# Editing an antibody against a phage head-tail adaptor

The target is a phage head-tail adaptor from Eubacteriales: MRVKNFTIKPHELRHPIEIQREVSGRDEDNRPITDLKTVLKTKAKILNVRGEEFELANGKGIKIAKTFYIRFPKSIEITEDDKVLYKNKIYNIIYANNIEEMNVYLEIKTEYVK

The starting antibody Fv, with heavy chain (HC) and light chain (LC) each numbered sequentially: VH: QVQLQESGPGLVKPSETLSLTCTVSGFPISFDAWHWVRQAPGKGLEWLGVIKPKGRTSYNTPFTSRLTISVDTSKNQFSLKLSSVTAADTAVYYCARLAGDDDTHWGQGTLVTVSS VL: EIVLTQSPDFQSVTPKEKVTITCRASQSVYDDVHWYQQKPDQSPKLLIKHASELQSGIPSRFSGSGSGTDFTLTINSLEAEDAATYYCQQDMSDPYTFGQGTKLEIK

The two are predicted to dock like this:
């Protein structure tokens, strides 16, 4: 098997994105509400790989909409419960990968939210 | 708008515990990492430690035995305790949000003097 | 632990001149170096992040460059208000560290 050499250069991180996290609470009438709070604003390199699928542990495939590459976050841990906001569209995070475990770049694979 | 404000006693006796609190407004404290930095009079900036989401801490090596950083999410505050202080711990103490990708925010700083 | 060494420790500079401050890391920090300005009795103020990204509201006479171990903060055409102490800081790995500081004074 041949590992593809993938190199990210800082100037390629140019697309503004936000990482958003759900916050649950109650309004003044004690009704449940859910909101999205931005926990990180950053710049990303974006790849759109035609036909890319990610295989879950149960054997099902998920079609990847976009893959985002960002600087590895220094303060927060991004998880599959978080979302990416890009050009007013929200993407669900399928998984986030610390590239080569170097704490330099994070790869975020996403699907669309309908 | 995120704001940080230090509070606590400005005078601490030698051998006692220095205790400071930072109140964070405008951002949920559980969503970011929060730092303590100090500066002795006429000296440079010294990073003390951080508390990360989910409560993990990391302390600068000289302080691992004396320093505790904790968070109180119900008050949106995080705290510093430094035990067994000496005159060498006299400094301005800052709470801060330090992040390469995030907006950076510093408190105004509070002078703590260690004196009999 | 990653040691940051700044040079010079102190510099007295004539207004309008170019000032260069260096920061050397003991091991590679990629571009995870940030520059702060601190005036007396004030909190540090971020000028440059990620070696070269000028922050909003910071005058364009400030610039940063470098990657790996060698970094430079440049002030093109120094102004009187730039008299301050300057620090580099790395956040590549814990513990975060600061350089020892560079104090600039106006002649």
């Amino acid at each position: 098997m041949r590992v593809k050499n993938f190199t990210i250069k800082p100037h390629e991180l140019r697309h503004p994105i936000e990482i958003q996290r759900e916050v649950s609470g109650r309004d003044e009438d004690n009704r449940p509400i859910t909101d999205l709070k931005t926990v990180l604003k950053t710049k990303a390199k974006i790849l759109n790989v035609r036909g890319e699928e990610f295989e879950l542990a149960n054997g099902k495939g998920i079609k990847i909409a976009k893959t985002f590459y960002i600087r590895f976050p220094k303060s927060i841990e991004i998880t599959e419960d978080d979302k990416v906001l890009y050009k007013n569209k929200i993407y669900n995070i399928i998984y986030a990968n610390n590239i080569e475990e170097m704490n330099v770049y994070l790869e975020i694979k996403t699907e669309y939210v309908k | 708008q995120v704001q940080l404000q230090e509070s606590g006693p400005g005078l601490v006796k030698p051998s006692e515990t220095l205790s400071l609190t930072c109140t964070v407004s405008g951002f949920p404290i559980s969503f970011d990492a929060w730092h303590w930095v100090r500066q002795a009079p006429g000296k440079g900036l010294e990073w003390l430690g951080v508390i990360k989401p989910k409560g993990r801490t990391s302390y600068n090596t000289p302080f691992t035995s004396r320093l505790t950083i904790s968070v109180d999410t119900s008050k949106n505050q995080f705290s510093l305790k430094l035990s067994s202080v000496t005159a060498a711990d006299t400094a301005v103490y800052y709470c801060a949000r330090l992040a390469g990708d995030d907006d950076t925010h510093w408190g105004q700083g509070t002078l703590v003097t260690v004196s009999s | 632990e990653i040691v940051l060494t700044q040079s010079p420790d102190f510099q007295s500079v004539t207004p309008k001149e170019k000032v260069t401050i260096t920061c050397r890391a003991s091991q590679s920090v990629y571009d995870d170096v940030h520059w702060y300005q601190q005036k007396p009795d004030q909190s540090p103020k971020l000028l440059i992040k990620h070696a070269s990204e000028l922050q909003s509201g910071i005058p364009s006479r400030f610039s940063g460059s470098g990657s790996g171990t060698d970094f430079t903060l440049t002030i093109n055409s120094l102004e009187a208000e730039d008299a301050a102490t300057y620090y580099c800081q790395q956040d590549m790995s814990d513990p975060y560290t600061f350089g020892q500081g560079t104090k600039l004074e106006i002649k």

All structures and binding effects here are computed, not measured.

## Step 1: HC Lys54 to Asn, LC Tyr30 to Met, LC Met92 to Glu

HC Lys54 forms a salt bridge with target Glu77, LC Tyr30 rests against target Met102 and Val104, and LC Met92 also meets Val104. What does replacing all three do?

Predicted affinity falls sharply, and no reliable pose emerges. Giving up a charge pair and disturbing nonpolar packing may both contribute.

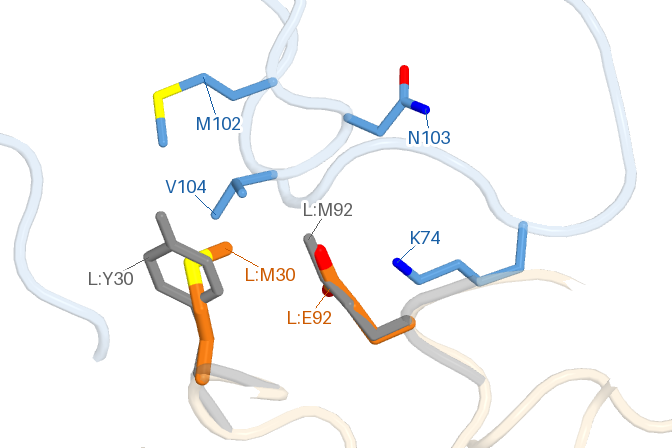
LC Tyr30 to Met and Met92 to Glu, overlaid on the earlier pose near target Met102 and Val104, with old side chains gray, new ones orange and target residues blue. Dashes in these pictures mark polar contacts in a single prediction; the text counts only contacts that most of the models share.

## Step 2: HC Lys52 to Gln

HC Lys52 makes no lasting contact with the target. Can it become a neutral glutamine?

The edit is predicted to weaken binding and leaves the pose uncertain. Direct contacts do not explain why.

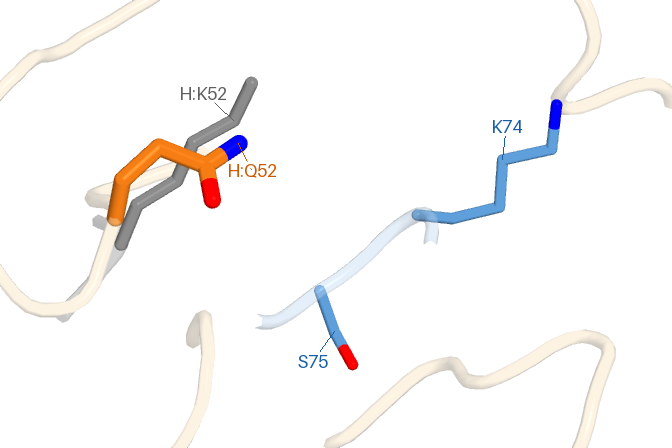
HC Lys52 to Gln near target Lys74 and Ser75.

## Step 3: HC Gly100 to Asp

HC Gly100, in CDR-H3, only grazes target Lys74. What happens when it gains an acidic side chain?

The modelled interaction gets stronger, and the edit is carried forward. The aspartate lies against target Pro73, Lys74 and Ser75, and its hydrogen bonds to the backbone of the last two probably help secure this loop.

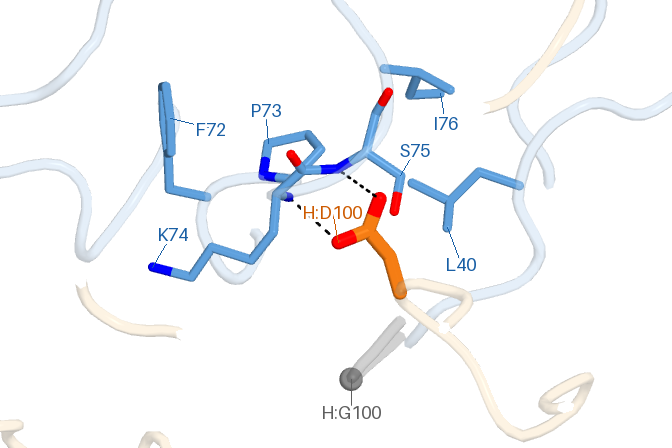
HC Gly100 to Asp near target Pro73, Lys74 and Ser75.

## Step 4: HC Ala99 to Leu, HC Asp101 to Glu, LC Asp91 to Glu

HC Ala99 brushes target Ser75, HC Asp101 now hydrogen-bonds to target Lys41's backbone, and LC Asp91 sits against target Lys74. How do longer side chains fare?

They are predicted to destabilize the complex greatly. No dependable pose results, but with charges unchanged, crowding is a plausible cause.

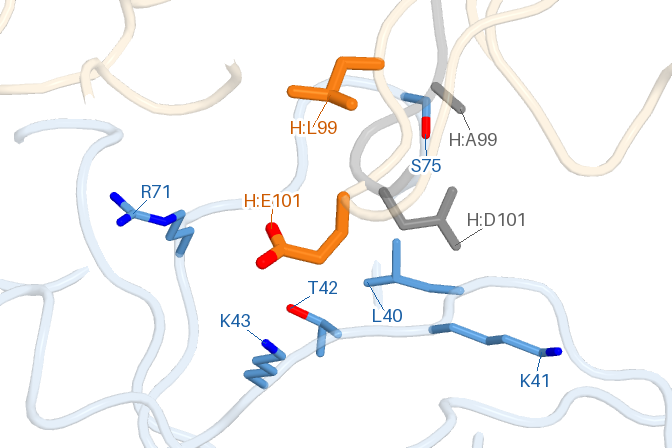
HC Ala99 to Leu and Asp101 to Glu near target Lys41 and Ser75.

## Step 5: LC Asp32 to Leu, LC Met92 to Leu, LC Tyr96 to Trp

LC Asp32 forms a salt bridge with target Lys74. LC Tyr96 and Met92 skim that lysine, and Met92 also skims target Met102 through Val104. Is more nonpolar surface worth a salt bridge?

Predicted affinity rises, and all three edits stay. LC Trp96 packs against target Lys74, LC Leu92 meets target Asn103, and LC Leu32 makes only light contact. The backbone of LC Asp91 gains a hydrogen bond to the lysine. Tryptophan's broad ring may suit lysine's long, positively tipped chain, though no edit can be credited alone.

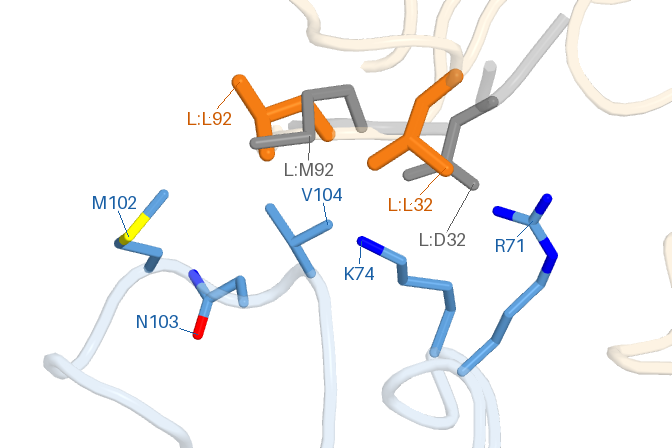
LC Met92 to Leu and Asp32 to Leu near target Lys74 and Asn103.

## Step 6: HC Ala33 to Pro, HC Lys52 to Phe, LC Leu92 to Tyr

HC Ala33 touches target Ser75, HC Lys52 now hydrogen-bonds to target Lys74's backbone, and LC Leu92 contacts target Asn103. Do rings suit these positions?

Together they are expected to hurt badly, and the antibody cannot be placed reliably. Phenylalanine cannot supply lysine's hydrogen bond, and proline may distort CDR-H1.

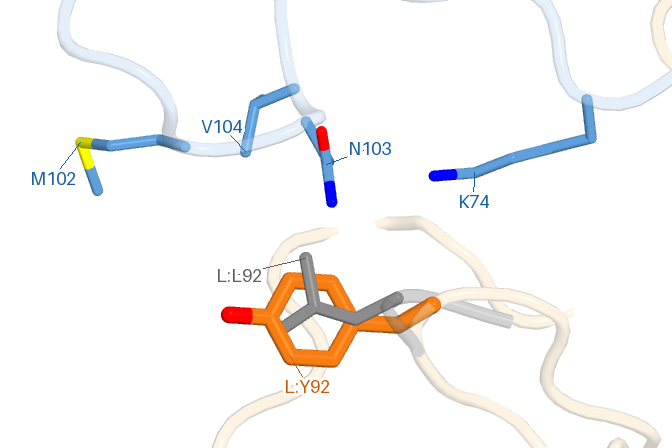
LC Leu92 to Tyr near target Asn103 and Val104.

## Step 7: HC Asp32 to Gln, HC Asp100 to Tyr, LC Asp31 to Val

HC Asp32 hydrogen-bonds to target Ser75, HC Asp100 holds target Pro73 through Ser75, and LC Asp31 forms a salt bridge with target Arg71. What if all three acids go?

The modelled interaction gets much weaker, with no trustworthy pose. Shedding three negative charges probably suits this basic surface poorly.

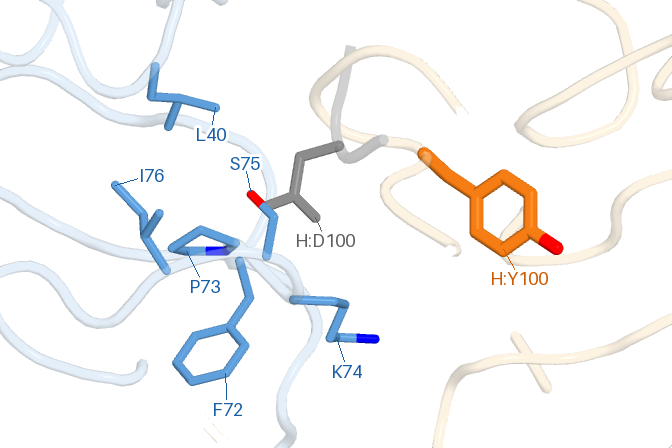
HC Asp100 to Tyr near target Pro73, Lys74 and Ser75.

## Step 8: HC Asp32 to Leu, LC His50 to Lys, LC Trp96 to Gln

HC Asp32 hydrogen-bonds to target Ser75, LC His50 does so to target Arg71, and LC Trp96 lies against target Lys74. How do their replacements compare?

Predicted affinity falls. The new leucine and lysine keep their neighbours but lose the hydrogen bonds, and the glutamine has no steady partner. These losses seem to outweigh fresh packing by HC Phe27 and Pro28.

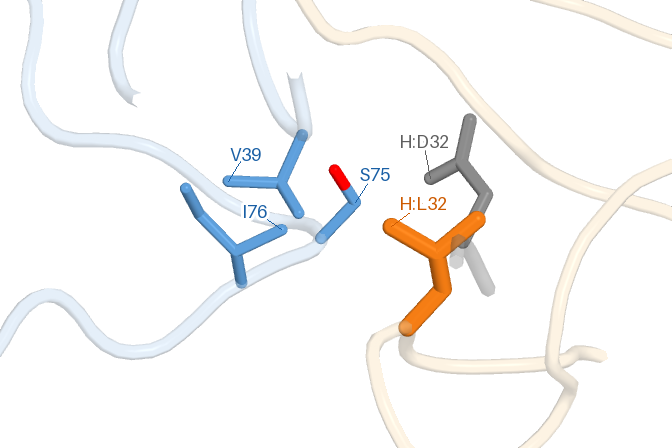
HC Asp32 to Leu near target Val39 and Ser75.

## Step 9: HC Pro53 to Ser, LC Asp31 to Gly, LC Asp91 to Pro

HC Pro53 grazes target Ser75 and Ile76, LC Asp31 pairs with target Arg71, and LC Asp91 holds target Lys74. What follows from reshaping these three loops?

The edits are predicted to weaken binding greatly. The serine and new proline make only faint contact, and the glycine nothing lasting. Backbone hydrogen bonds gained elsewhere apparently cannot replace the hold on two basic residues.

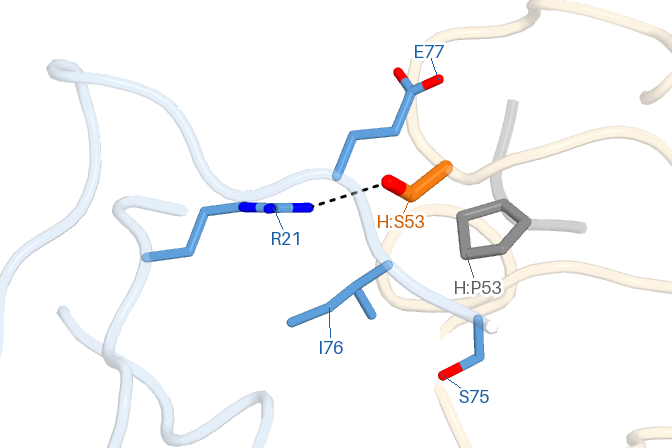
HC Pro53 to Ser near target Ile76 and Glu77.

## Step 10: HC Phe31 to Gly, HC Ala33 to Val, LC Leu32 to Lys

HC Phe31 leans on target Lys37, HC Ala33 meets target Ser75, and LC Leu32 skims target Arg71, Lys74 and Asn103. What does redistributing their bulk do?

Predicted affinity falls steeply. All three new residues form hydrogen bonds, but the pose shifts and HC Asp32 and Asp100 lose contacts with target Ser75. The missing ring or the bulkier valine may unseat the antibody.

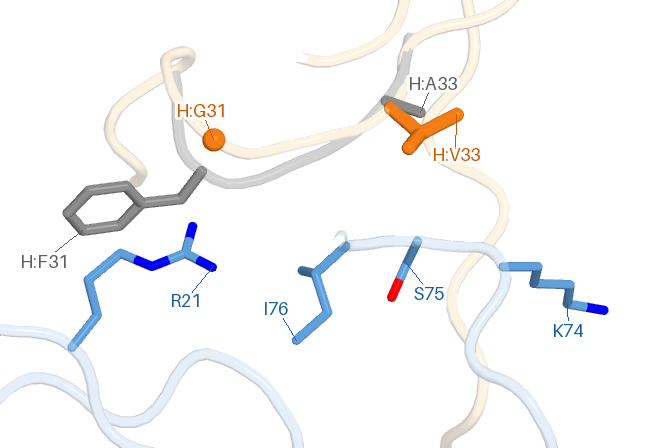
HC Phe31 to Gly and Ala33 to Val near target Arg21 and Ser75, with the old binder overlaid on the new pose.

## Step 11: HC Asp32 to Ser, HC Asp100 to Gly, LC Ser52 to Thr

Both HC aspartates hydrogen-bond to the target's Ser75 loop, while LC Ser52 has no steady contact. What comes of this set, which reverses step 3?

It is predicted to stabilize the complex and becomes the best design so far. HC Ser32 hydrogen-bonds to target Ser75's backbone, while HC Gly100 and LC Thr52 make no lasting contact. HC Phe27 gains packing against target Lys37 and Val39, and HC Pro28 against Lys37. A better-seated CDR-H1 may more than repay the lost bonds.

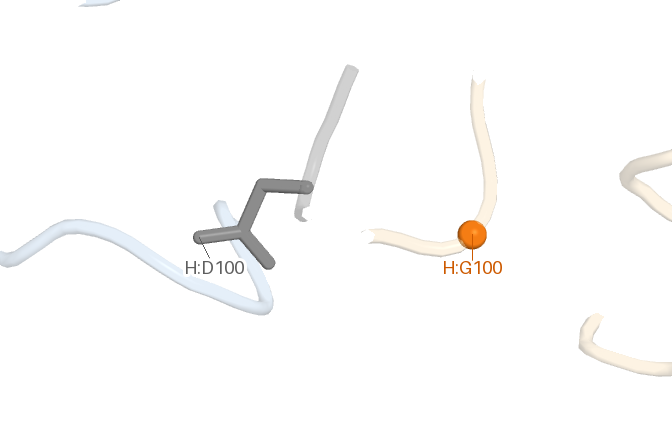
HC Asp100 to Gly, with the old binder overlaid on the new pose and no target residue close enough to draw.

## Step 12: HC Ala99 to Trp, LC Asp31 to Leu, LC Leu32 to Trp

HC Ala99 and LC Leu32 lightly touch the target around Lys74, and LC Asp31 pairs with target Arg71. Do large nonpolar groups belong here?

The modelled interaction gets far weaker, and no clear pose is found. Crowding and the lost salt bridge are likely causes.

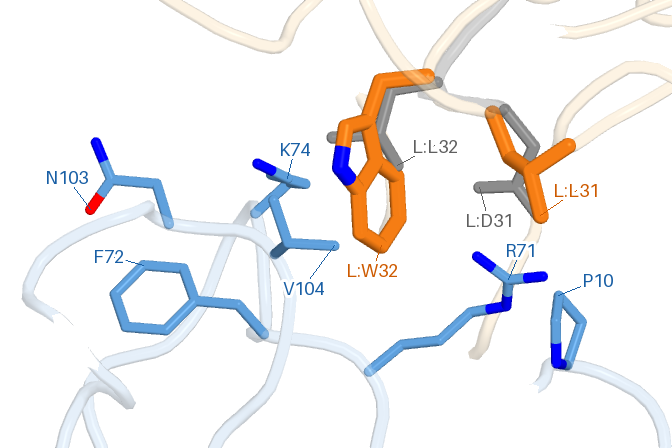
LC Leu32 to Trp and Asp31 to Leu, overlaid on the earlier pose near target Arg71 and Lys74.

## Step 13: HC Asp103 to Tyr, LC His50 to Gln, LC Asp91 to Leu

HC Asp103 brushes target Leu40, while LC His50 and Asp91 engage target Arg71 and Lys74, respectively. Can uncharged substitutes serve?

They are expected to hurt considerably. The tyrosine grazes target Lys41 and both LC positions keep their hydrogen bonds, but LC Leu91 loses the packing and HC Ser32 its hydrogen bond. Removing negative charge near target lysines may add to the cost.

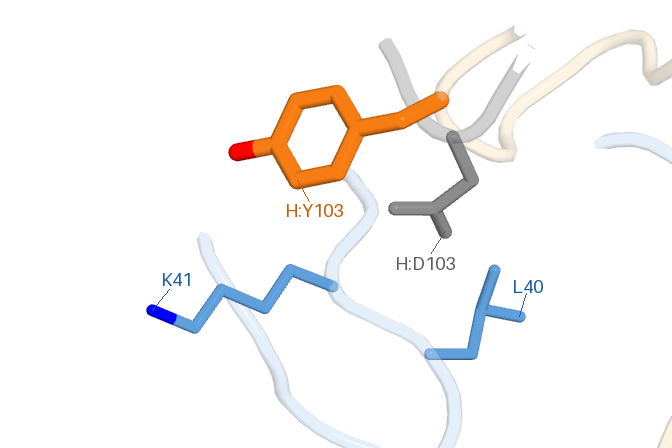
HC Asp103 to Tyr near target Leu40 and Lys41.

## Step 14: HC Pro28 to Tyr, HC Phe31 to Glu, LC Glu53 to Asp

HC Pro28 touches target Lys37, HC Phe31 now covers target Arg21, Val23 and Val39, and LC Glu53 pairs with target Arg71. How does this combination fare?

It is predicted to weaken binding. HC Tyr28 meets target Val23, and HC Glu31 forms a salt bridge with target Arg21 but leaves both valines. LC Asp53 loses the arginine, probably because it is too short.

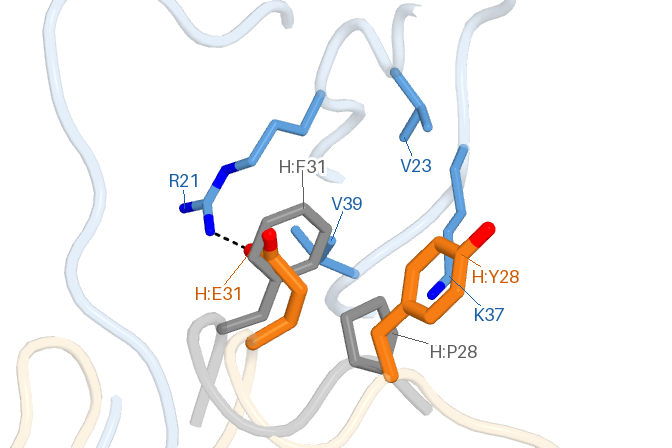
HC Phe31 to Glu and Pro28 to Tyr near target Arg21, Val23 and Lys37.

## Step 15: HC Phe27 to Glu, HC Ala99 to Tyr, LC Leu32 to Gln

HC Phe27 rests on target Lys37 and Val39, while HC Ala99 and LC Leu32 skim the target around Lys74. What do more polar side chains bring?

Predicted affinity falls a long way, although the tyrosine packs against target Lys74 and the glutamine hydrogen-bonds to it. HC positions 27, 28 and 32 all lose contacts, suggesting that CDR-H1 loosens.

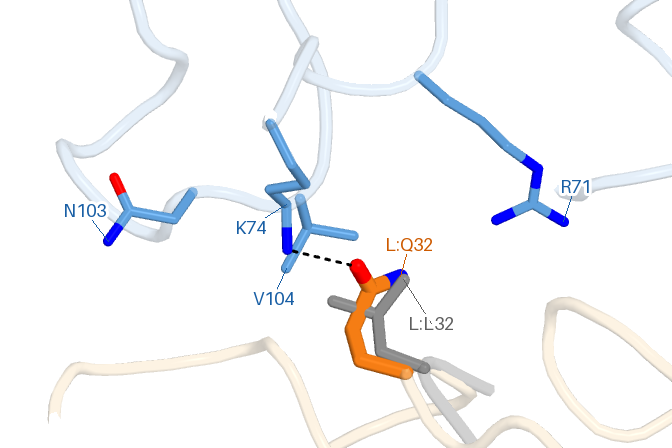
LC Leu32 to Gln near target Lys74 and Asn103.

## Step 16: HC Pro28 to Tyr

HC Pro28 sits against target Lys37. What does tyrosine do by itself?

Predicted affinity is about unchanged, and the edit is not kept. New packing against target Val23 may offset the contacts that HC positions 27 and 28 lose with target Lys37. Step 14's loss therefore probably involves one or both of its other edits.

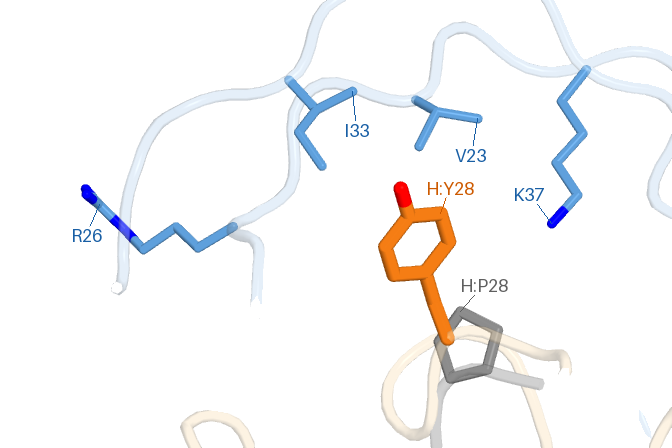
HC Pro28 to Tyr near target Val23 and Lys37.

## What this target wants from a binder

The best design overall comes from step 11 and is predicted to bind far more strongly than the start. It carries HC Asp32 to Ser and, on LC, Asp32 to Leu, Ser52 to Thr, Met92 to Leu and Tyr96 to Trp.

Its sequence: VH: QVQLQESGPGLVKPSETLSLTCTVSGFPISFSAWHWVRQAPGKGLEWLGVIKPKGRTSYNTPFTSRLTISVDTSKNQFSLKLSSVTAADTAVYYCARLAGDDDTHWGQGTLVTVSS VL: EIVLTQSPDFQSVTPKEKVTITCRASQSVYDLVHWYQQKPDQSPKLLIKHATELQSGIPSRFSGSGSGTDFTLTINSLEAEDAATYYCQQDLSDPWTFGQGTKLEIK

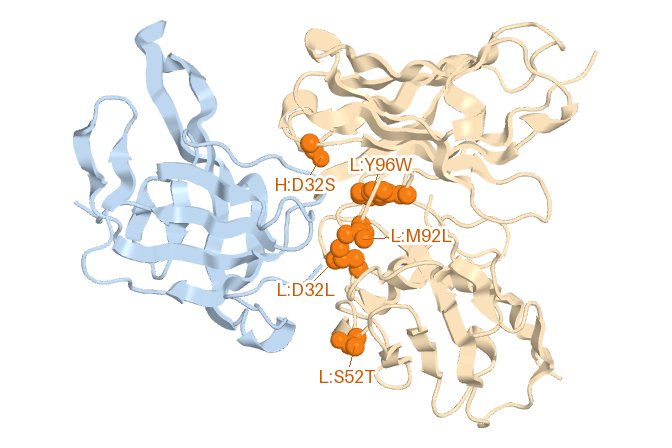
The final complex, with the target pale blue, the binder pale orange and side chains that differ from the start as orange spheres.

The predictions favor aromatic rings at HC 27 and 31 over the target strands bearing Val23, Lys37 and Val39, and small residues at HC 32 and 33 that hydrogen-bond to target Ser75's backbone. They favor surrounding target Arg71 with LC Asp31, His50 and Glu53, and target Lys74 with an acid and a ring, LC Asp91 and Trp96. Elsewhere, LC Tyr30 covers target Met102 and Val104, while HC Pro53 and Arg56 meet target Glu77.

The predictions argue against enlarging HC Ala33 or Ala99, removing the CDR-H1 phenylalanines, or replacing LC Asp31 or Asp91, though all that evidence comes from grouped edits. They also favor keeping HC Lys52, where glutamine alone is expected to hurt.